# Antibody Fv design against a DUF7344 domain-containing protein from Natrialba

Target sequence: MDNWEGMFLDSVYDMLSETRCRYVLYHLNEVEETTVKELARVVTRREQDKPDEDNVTISLIHDHLPRLAGVGVIDYERANGTVETTDRFDPARETIERSKRTELEGGSSSTELTENR

Starting Fv, numbered sequentially along each chain: VH: DVQLQESGPSLVKPSQTLSLTCSVTGDSVLKGGWSWIRKFPGNRLEYMGYVDYFGDTVYNPSLKSRISITRDTSKNQYYLDLNSVTTEDTATYYCANLNLRYWGQGTLVTVSA VL: DIVLTQSPATLSVTPGNSVSLSCRASQSVDITLHWYQQKSHESPRLLIKFASKLASGIPSRFSGSGSGTDFTLSINSVETEDFGMYFCQQSDEEPRTFGGGTKLEIK

The two are predicted to dock like this:
Amino acid sequence: MDNWEGMFLDSVYDMLSETRCRYVLYHLNEVEETTVKELARVVTRREQDKPDEDNVTISLIHDHLPRLAGVGVIDYERANGTVETTDRFDPARETIERSKRTELEGGSSSTELTENR
Amino acid sequence: DVQLQESGPSLVKPSQTLSLTCSVTGDSVLKGGWSWIRKFPGNRLEYMGYVDYFGDTVYNPSLKSRISITRDTSKNQYYLDLNSVTTEDTATYYCANLNLRYWGQGTLVTVSA
Amino acid sequence: DIVLTQSPATLSVTPGNSVSLSCRASQSVDITLHWYQQKSHESPRLLIKFASKLASGIPSRFSGSGSGTDFTLSINSVETEDFGMYFCQQSDEEPRTFGGGTKLEIK
Repeated sequence: MDNWEGMFLDSVYDMLSETRCRYVLYHLNEVEETTVKELARVVTRREQDKPDEDNVTISLIHDHLPRLAGVGVIDYERANGTVETTDRFDPARETIERSKRTELEGGSSSTELTENR
Repeated sequence: DVQLQESGPSLVKPSQTLSLTCSVTGDSVLKGGWSWIRKFPGNRLEYMGYVDYFGDTVYNPSLKSRISITRDTSKNQYYLDLNSVTTEDTATYYCANLNLRYWGQGTLVTVSA
Repeated sequence: DIVLTQSPATLSVTPGNSVSLSCRASQSVDITLHWYQQKSHESPRLLIKFASKLASGIPSRFSGSGSGTDFTLSINSVETEDFGMYFCQQSDEEPRTFGGGTKLEIK
């Protein structure tokens, strides 16, 4: 059995265990390239606690983005604040999408999934 | 490849609601974020707003009381409703994905008595 | 709102020459500025992402530079298919805004 595949999968689940990492990964699954500032807006808008966007930015810069980059799923350029997916993001997409579907169904997902004009 | 196409009326009377549809192919409307942009006579572009993956909307404040962006997953479409239009809302309307990589062809809507 | 001011409004050029188009922001947008081309009867086409990143499928004669408030789109050796409108757009702050455009036309 290829041990690196199991360790990678463990890392993906570790990332998904944290709410801010999930919202970052969900957004990147959509856009593939973004900025710390846009991620902070997305996270701030989504989190129920209504966090201060400046505090979210600090946590993304110093905690969440370095850890996601350490797993290899993103390239994070701190100097210009850009974030983009890597080739290693692709194997994680199915798991990220499954997590997204579960979160929608577990929260207000029935309302969002049945939203019509 | 994602493809987007606008549809709806080309003529709307003042005070009515302008309603447009964007049909999405090549991706699920639930998986992405989706935008509306318009181009006025004279080539001025305005980002009207978007709906994200979670169904949350972000609207241009200049339109906030008049604009609504919604989705229909069964038809794989998303919509623009703009209330109480005036002749100043005459423009070509585009649907696009969140990062503006994929655009519809655009549809001209004229607001005239 | 962040105002993006493009200059010149119209730029006449002979094919084969190089040009530069300016976009100035009313406040810093860091590098979160994008460039689009729109030809007559077509939808906008993404050219440059994040000030300097060439979008997929765009010829290398297009390039972008700048950060903060001053940005430039450069076209090296303009070709006949390059004539049309060029817009900058910022996504640093909501609402997202576009510049007024530069018309590139044959001299």

All structures and effects described here were computed, with each outcome drawn from a comparison of predicted interfaces rather than from measurement.

## 1. VH Asp52 to Tyr and VL Lys49 to Gly

VH Asp52 in CDR-H2 formed a salt bridge with target Arg45, and the framework residue VL Lys49 formed one with target Glu33. Predicted affinity held roughly steady, so the starting design was kept. Tyr52 hydrogen-bonded to target His27 and packed against it and Val42, while Gly49 made no stable contact. The new packing may have offset the lost salt bridges.

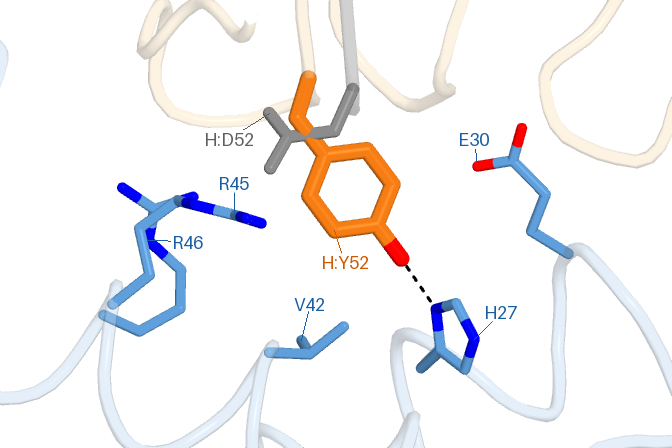
VH Asp52 to Tyr, with the old side chain in gray, the new one in orange, and target residues including His27, Val42 and Arg45 in blue. The close-ups each come from a single predicted structure, whose polar contacts are dashed; the discussion ignores those that don't recur across predictions.

## 2. VH Leu98 to Met

Leu98 in CDR-H3 only grazed target His27, Glu30 and Val31. The mutation made little difference to predicted affinity and was dropped. Met98 brushed target His27 and Glu38, apparently trading one loose hydrophobic fit for another.

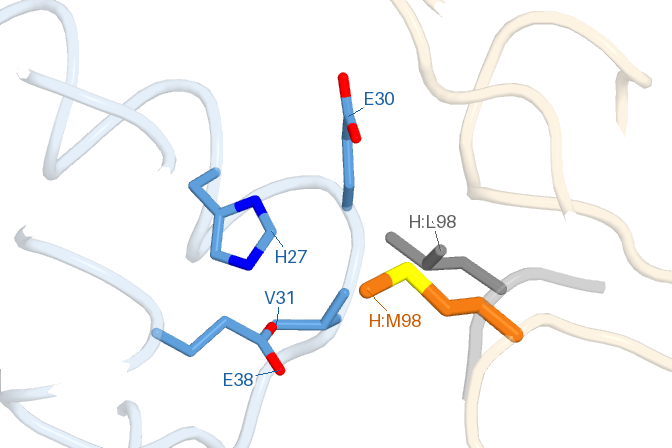
VH Leu98 to Met near target His27, Glu30, Val31 and Glu38.

## 3. VL Ser91 to Thr

Ser91 in CDR-L3 made a backbone hydrogen bond to target Arg41. Predicted affinity rose, and this variant became the best design so far. Thr91 made the same bond, so the contacts did not explain the gain. Its branched side chain may have steadied the loop.

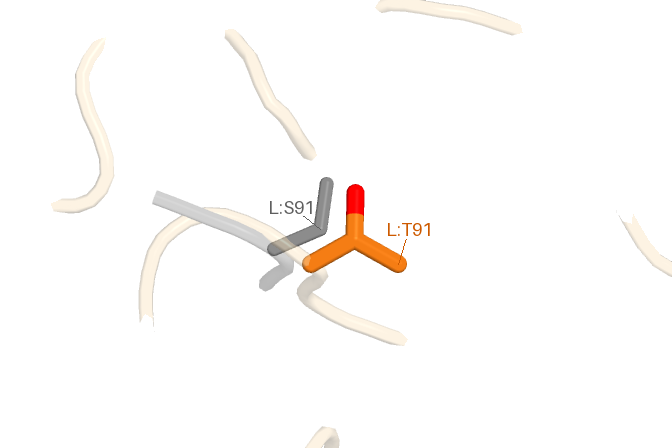
VL Ser91 to Thr, with no target residue close enough to be drawn.

## 4. VH Tyr53 to Phe and VL Ile31 to Val

VH Tyr53 in CDR-H2 rested against target Tyr26 and Lys100, and VL Ile31 in CDR-L1 against target Asn80 and Thr82. Together the mutations raised predicted affinity, and both were carried forward.

Phe53 added target His27 to its contacts, while Val31 kept only Asn80. Elsewhere, VH Asp56 gained packing with target Arg45, and VL Arg96 formed a salt bridge with target Glu38. Slightly smaller side chains may have let the Fv settle better, but neither mutation could be credited alone.

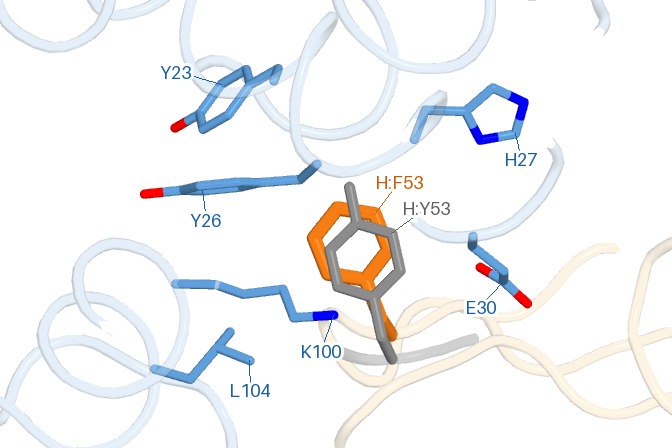
VH Tyr53 to Phe among target residues including Tyr26, His27 and Lys100.

## 5. VH Lys31 to Arg

Lys31 in CDR-H1 made a backbone hydrogen bond to target Lys100. With arginine there, predicted affinity was about the same, and lysine stayed. Arg31 kept the bond and added a salt bridge with target Glu97. However, it lay near the like-charged target Arg101, and VH Asp56 lost its salt bridge with target Arg46, so gains and losses probably cancelled.

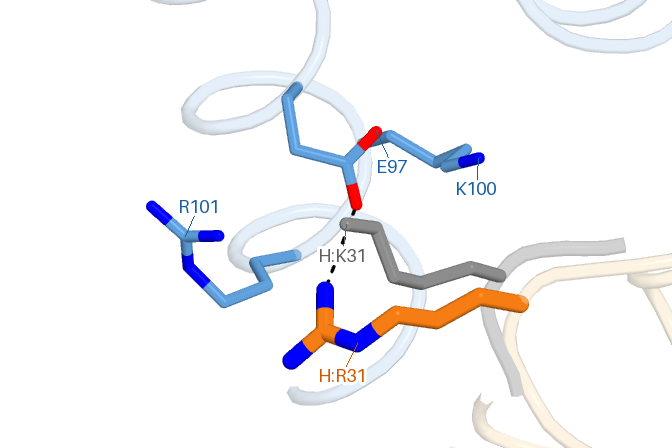
VH Lys31 to Arg beside target Glu97, Lys100 and Arg101.

## 6. VH Phe54 to Asp

Phe54 in CDR-H2 packed against target Tyr23, Tyr26, Arg46 and Leu104. Predicted affinity fell sharply, and the variant was discarded. Asp54 still touched Leu104 and formed a salt bridge with Arg46, but it lost both tyrosines. A charge pair seemed a poor substitute for a ring in this largely hydrophobic patch.

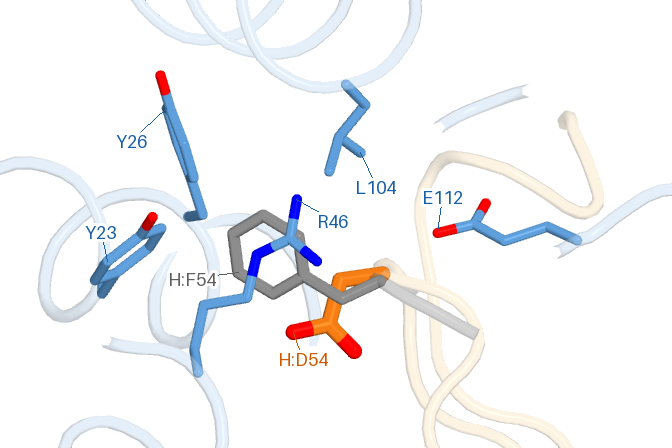
VH Phe54 to Asp among target residues including Tyr23, Tyr26, Arg46 and Leu104.

## 7. VH Val58 to Trp and VH Asn99 to Tyr

Val58 in CDR-H2 lay against target Arg45, and Asn99 in CDR-H3 lightly touched target Glu30 and Val31. A large fall in predicted affinity followed, so neither mutation was kept.

Tyr99 packed against target Val31, but Trp58 hardly met Arg45, and the Fv shifted on the target. VH Gly33 lost its backbone hydrogen bond to target Glu30, and VH Phe53 lost contact with target Lys100. The added bulk probably displaced the Fv, though either mutation could have been responsible.

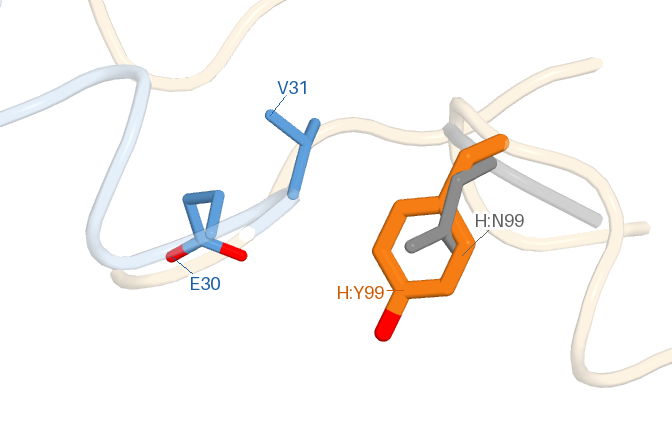
VH Asn99 to Tyr next to target Glu30 and Val31.

## 8. VH Asn99 to His

This variant changed only Asn99, with its light contacts to target Glu30 and Val31. Predicted affinity fell, and asparagine was retained. Like tyrosine, His99 packed against Val31, and the same VH Gly33 bond and VH Phe53 contact disappeared. The repeated pattern suggested that a ring here pushes neighbouring loops out of place.

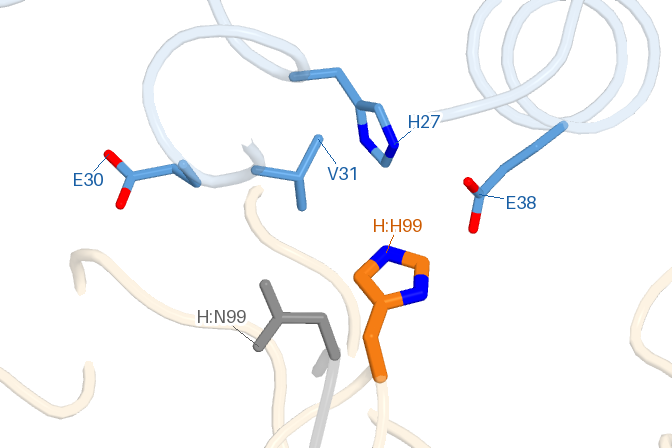
VH Asn99 to His near target His27, Glu30, Val31 and Glu38.

## 9. VH Lys31 to Gly and VH Val58 to Asp

Lys31 made its backbone bond to target Lys100, and Val58 packed against target Arg45. The pair left predicted affinity essentially unchanged and was not adopted. Gly31 preserved the bond, showing that it needed no side chain. Asp58 formed a salt bridge with Arg45, plausibly a fair exchange for the valine's packing.

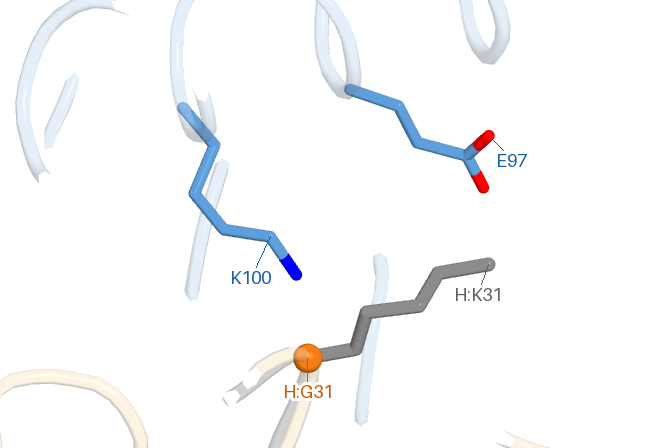
VH Lys31 to Gly beside target Glu97 and Lys100.

## 10. VH Val58 to Leu

Leucine replaced the valine that packed against target Arg45. Predicted affinity fell, and valine stayed. Leu58, like Trp58 earlier, made only faint contact with Arg45, and VH Asp56 also lost its packing there. Compact side chains seemed to fit this spot better.

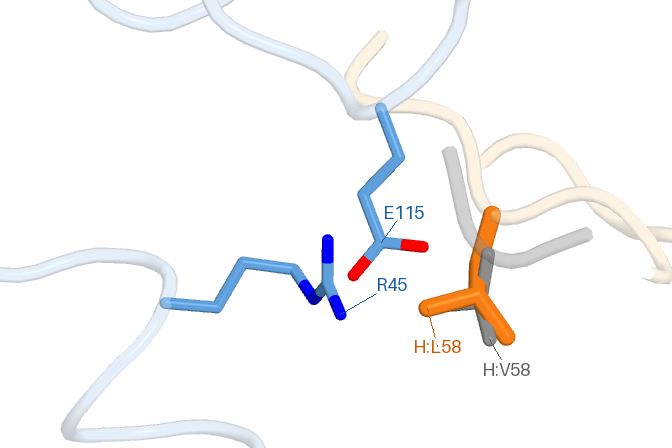
VH Val58 to Leu with target Arg45 and Glu115.

## 11. VH Asp56 to Gln

Asp56 in CDR-H2 packed against target Arg45 and formed a salt bridge with target Arg46. There was no clear change in predicted affinity, so the best design so far stood. Gln56 kept the packing and hydrogen-bonded to the Arg45 backbone, which probably made up for the missing salt bridge.

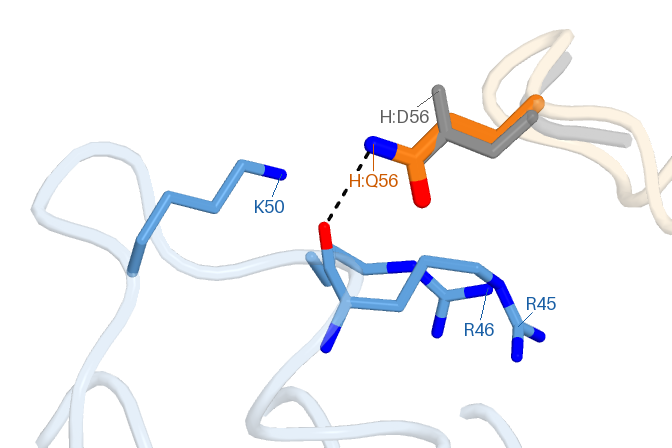
VH Asp56 to Gln near target Arg45, Arg46 and Lys50.

## 12. VH Phe53 to Val

Phe53 packed against target Tyr26, His27 and Lys100. With valine in its place, predicted affinity rose, giving a new best design so far.

Val53 touched target Tyr26 and Glu30 and made a backbone hydrogen bond to Lys100. VH Leu30 gained contact with target Glu105, and VH Phe54 with target Val42. The smaller side chain likely let the loops sit closer, outweighing the approach of VH Asp27 to the like-charged target Glu30.

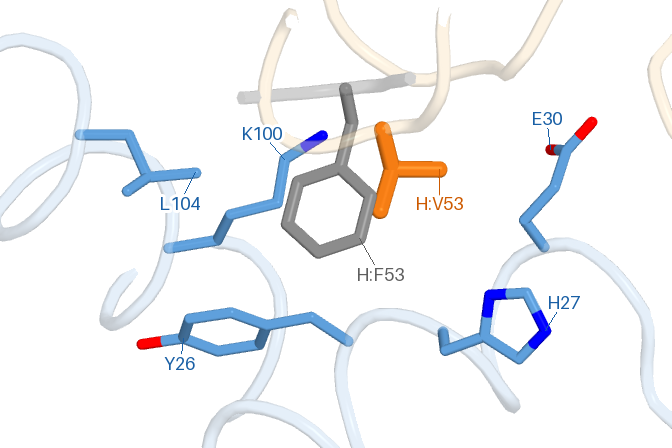
VH Phe53 to Val among target residues including Tyr26, Glu30 and Lys100.

## 13. VH Tyr50 to Arg and VL Lys53 to Arg

VH Tyr50 in CDR-H2 by now only skimmed target Arg45, while VL Lys53 in CDR-L2 formed a salt bridge with target Glu84. Predicted affinity stayed level, and both mutations were set aside.

Arg53 paired with target Glu33 and Glu84 and hydrogen-bonded to Thr82. Arg50 paired with target Glu38 but sat near Arg45. VL Glu94 also came close to Glu38, and VL Thr32 lost its packing with target Thr35. These costs may have absorbed the gains.

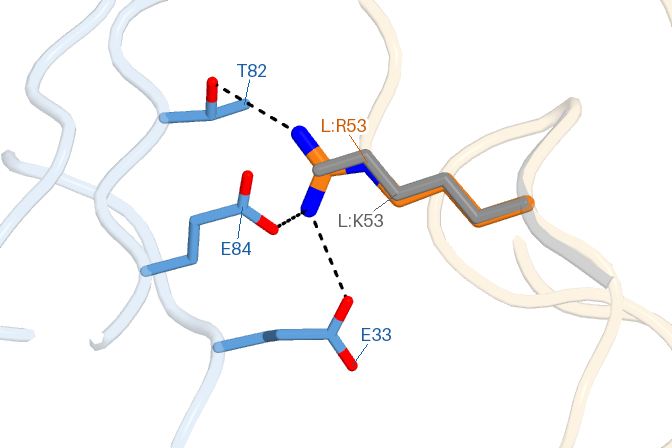
VL Lys53 to Arg with target Glu33, Thr82 and Glu84.

## 14. VH Val53 to Trp and VL Glu94 to Trp

VH Val53 touched target Tyr26 and Glu30 and made a backbone bond to Lys100, while VL Glu94 in CDR-L3 grazed target Arg41. Predicted affinity fell steeply, and the variant was rejected.

Trp53 packed against target Tyr26, His27, Glu30 and Lys100 but lost the backbone bond. The contacts that VH Leu30 and Phe54 had gained with valine also vanished, and Trp94 found no steady partner. Crowding at VH 53 would fit the earlier variants, although Trp94 may have contributed.

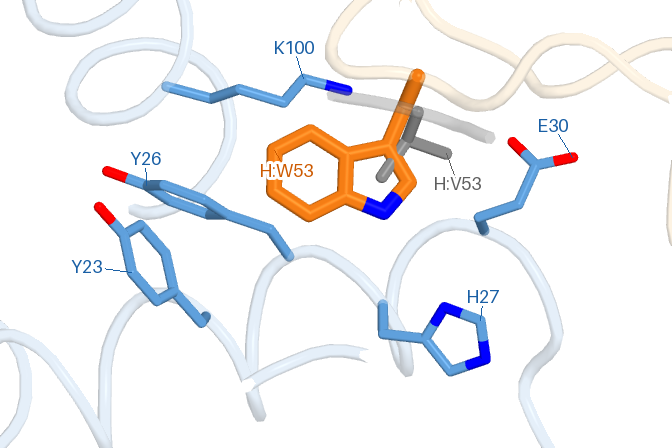
VH Val53 to Trp among target residues including Tyr26, His27, Glu30 and Lys100.

## 15. VH Tyr50 to Arg

Tyr50, in marginal contact with target Arg45, was this time mutated alone. Predicted affinity hardly moved, and tyrosine remained. Arg50 again formed a salt bridge with target Glu38 while lying near Arg45, and VH Val53 lost its bond to target Lys100. With both charges nearby, attraction and repulsion probably balanced.

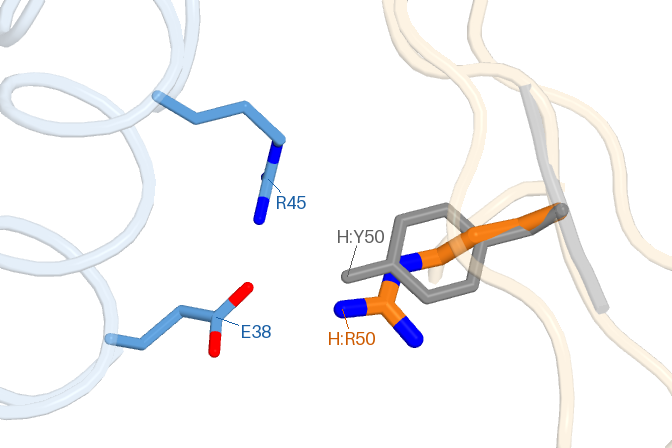
VH Tyr50 to Arg near target Glu38 and Arg45.

## 16. VH Phe54 to Glu

Phe54 now packed against target Tyr23, Tyr26, Val42, Arg46 and Leu104. The mutation brought a large fall in predicted affinity and was discarded. Glu54 kept only Arg46 and Leu104, while VH Val53 lost its bond to target Lys100 and VH Val58 its packing with target Arg45. As with aspartate, an acid seemed unable to replace the ring.

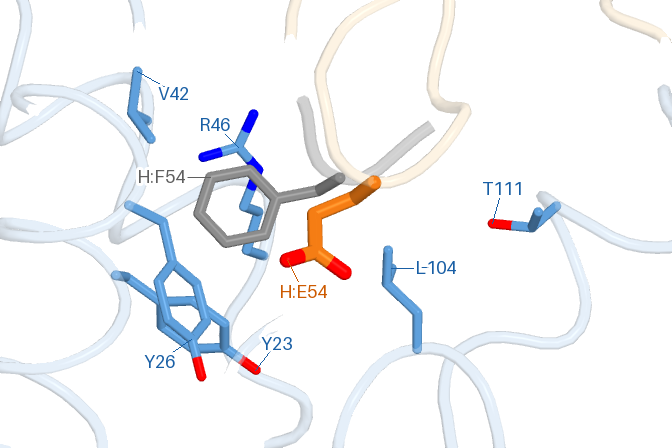
VH Phe54 to Glu among target residues including Tyr23, Tyr26, Val42, Arg46 and Leu104.

## The resulting design

Variant 12 was the best overall, carrying VH Tyr53 to Val, VL Ile31 to Val and VL Ser91 to Thr. Its predicted affinity was far above that of the starting design, and its interface was modelled with confidence.

Final sequence: VH: DVQLQESGPSLVKPSQTLSLTCSVTGDSVLKGGWSWIRKFPGNRLEYMGYVDVFGDTVYNPSLKSRISITRDTSKNQYYLDLNSVTTEDTATYYCANLNLRYWGQGTLVTVSA VL: DIVLTQSPATLSVTPGNSVSLSCRASQSVDVTLHWYQQKSHESPRLLIKFASKLASGIPSRFSGSGSGTDFTLSINSVETEDFGMYFCQQTDEEPRTFGGGTKLEIK

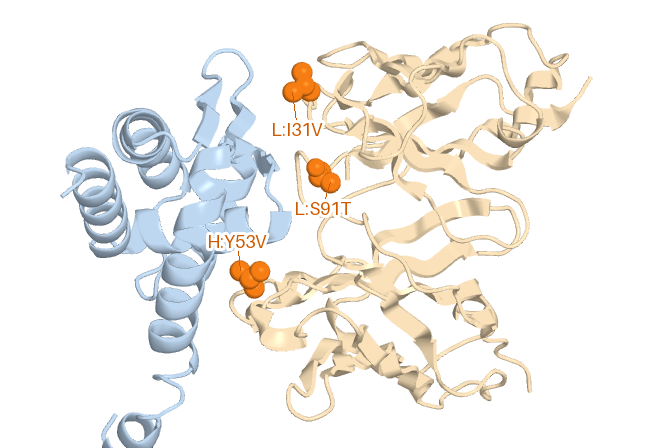
The final complex, with the target in pale blue, the Fv in pale orange and the side chains that differ from the start as orange spheres.

## What the predictions favored

In CDR-H2, the predictions favored an aromatic ring at VH 54 against target Tyr23, Tyr26, Val42, Arg46 and Leu104, with a small hydrophobic residue beside it at VH 53. Compact side chains suited VH 58, next to target Arg45, and VH 99, where asparagine preserved the bond from VH Gly33 to target Glu30. In VL, Thr91 was preferred, and Val31 was part of a favorable pair.

Complementary charges completed the interface. VH Asp52 and Asp56 paired with target Arg45 and Arg46, and VL Asp92 and Glu93 with target Lys37. VL Lys49, Lys53 and Arg96 met target Glu33, Glu84 and Glu38, respectively. VL Phe50, never mutated, covered target Glu33 to Thr35.

Mutations that formed salt bridges of their own did not raise predicted affinity. The predictions argued against acids at VH 54, rings at VH 99 and leucine at VH 58, and less certainly against tryptophan at VH 53, VH 58 or VL 94, which was tested only in paired mutations.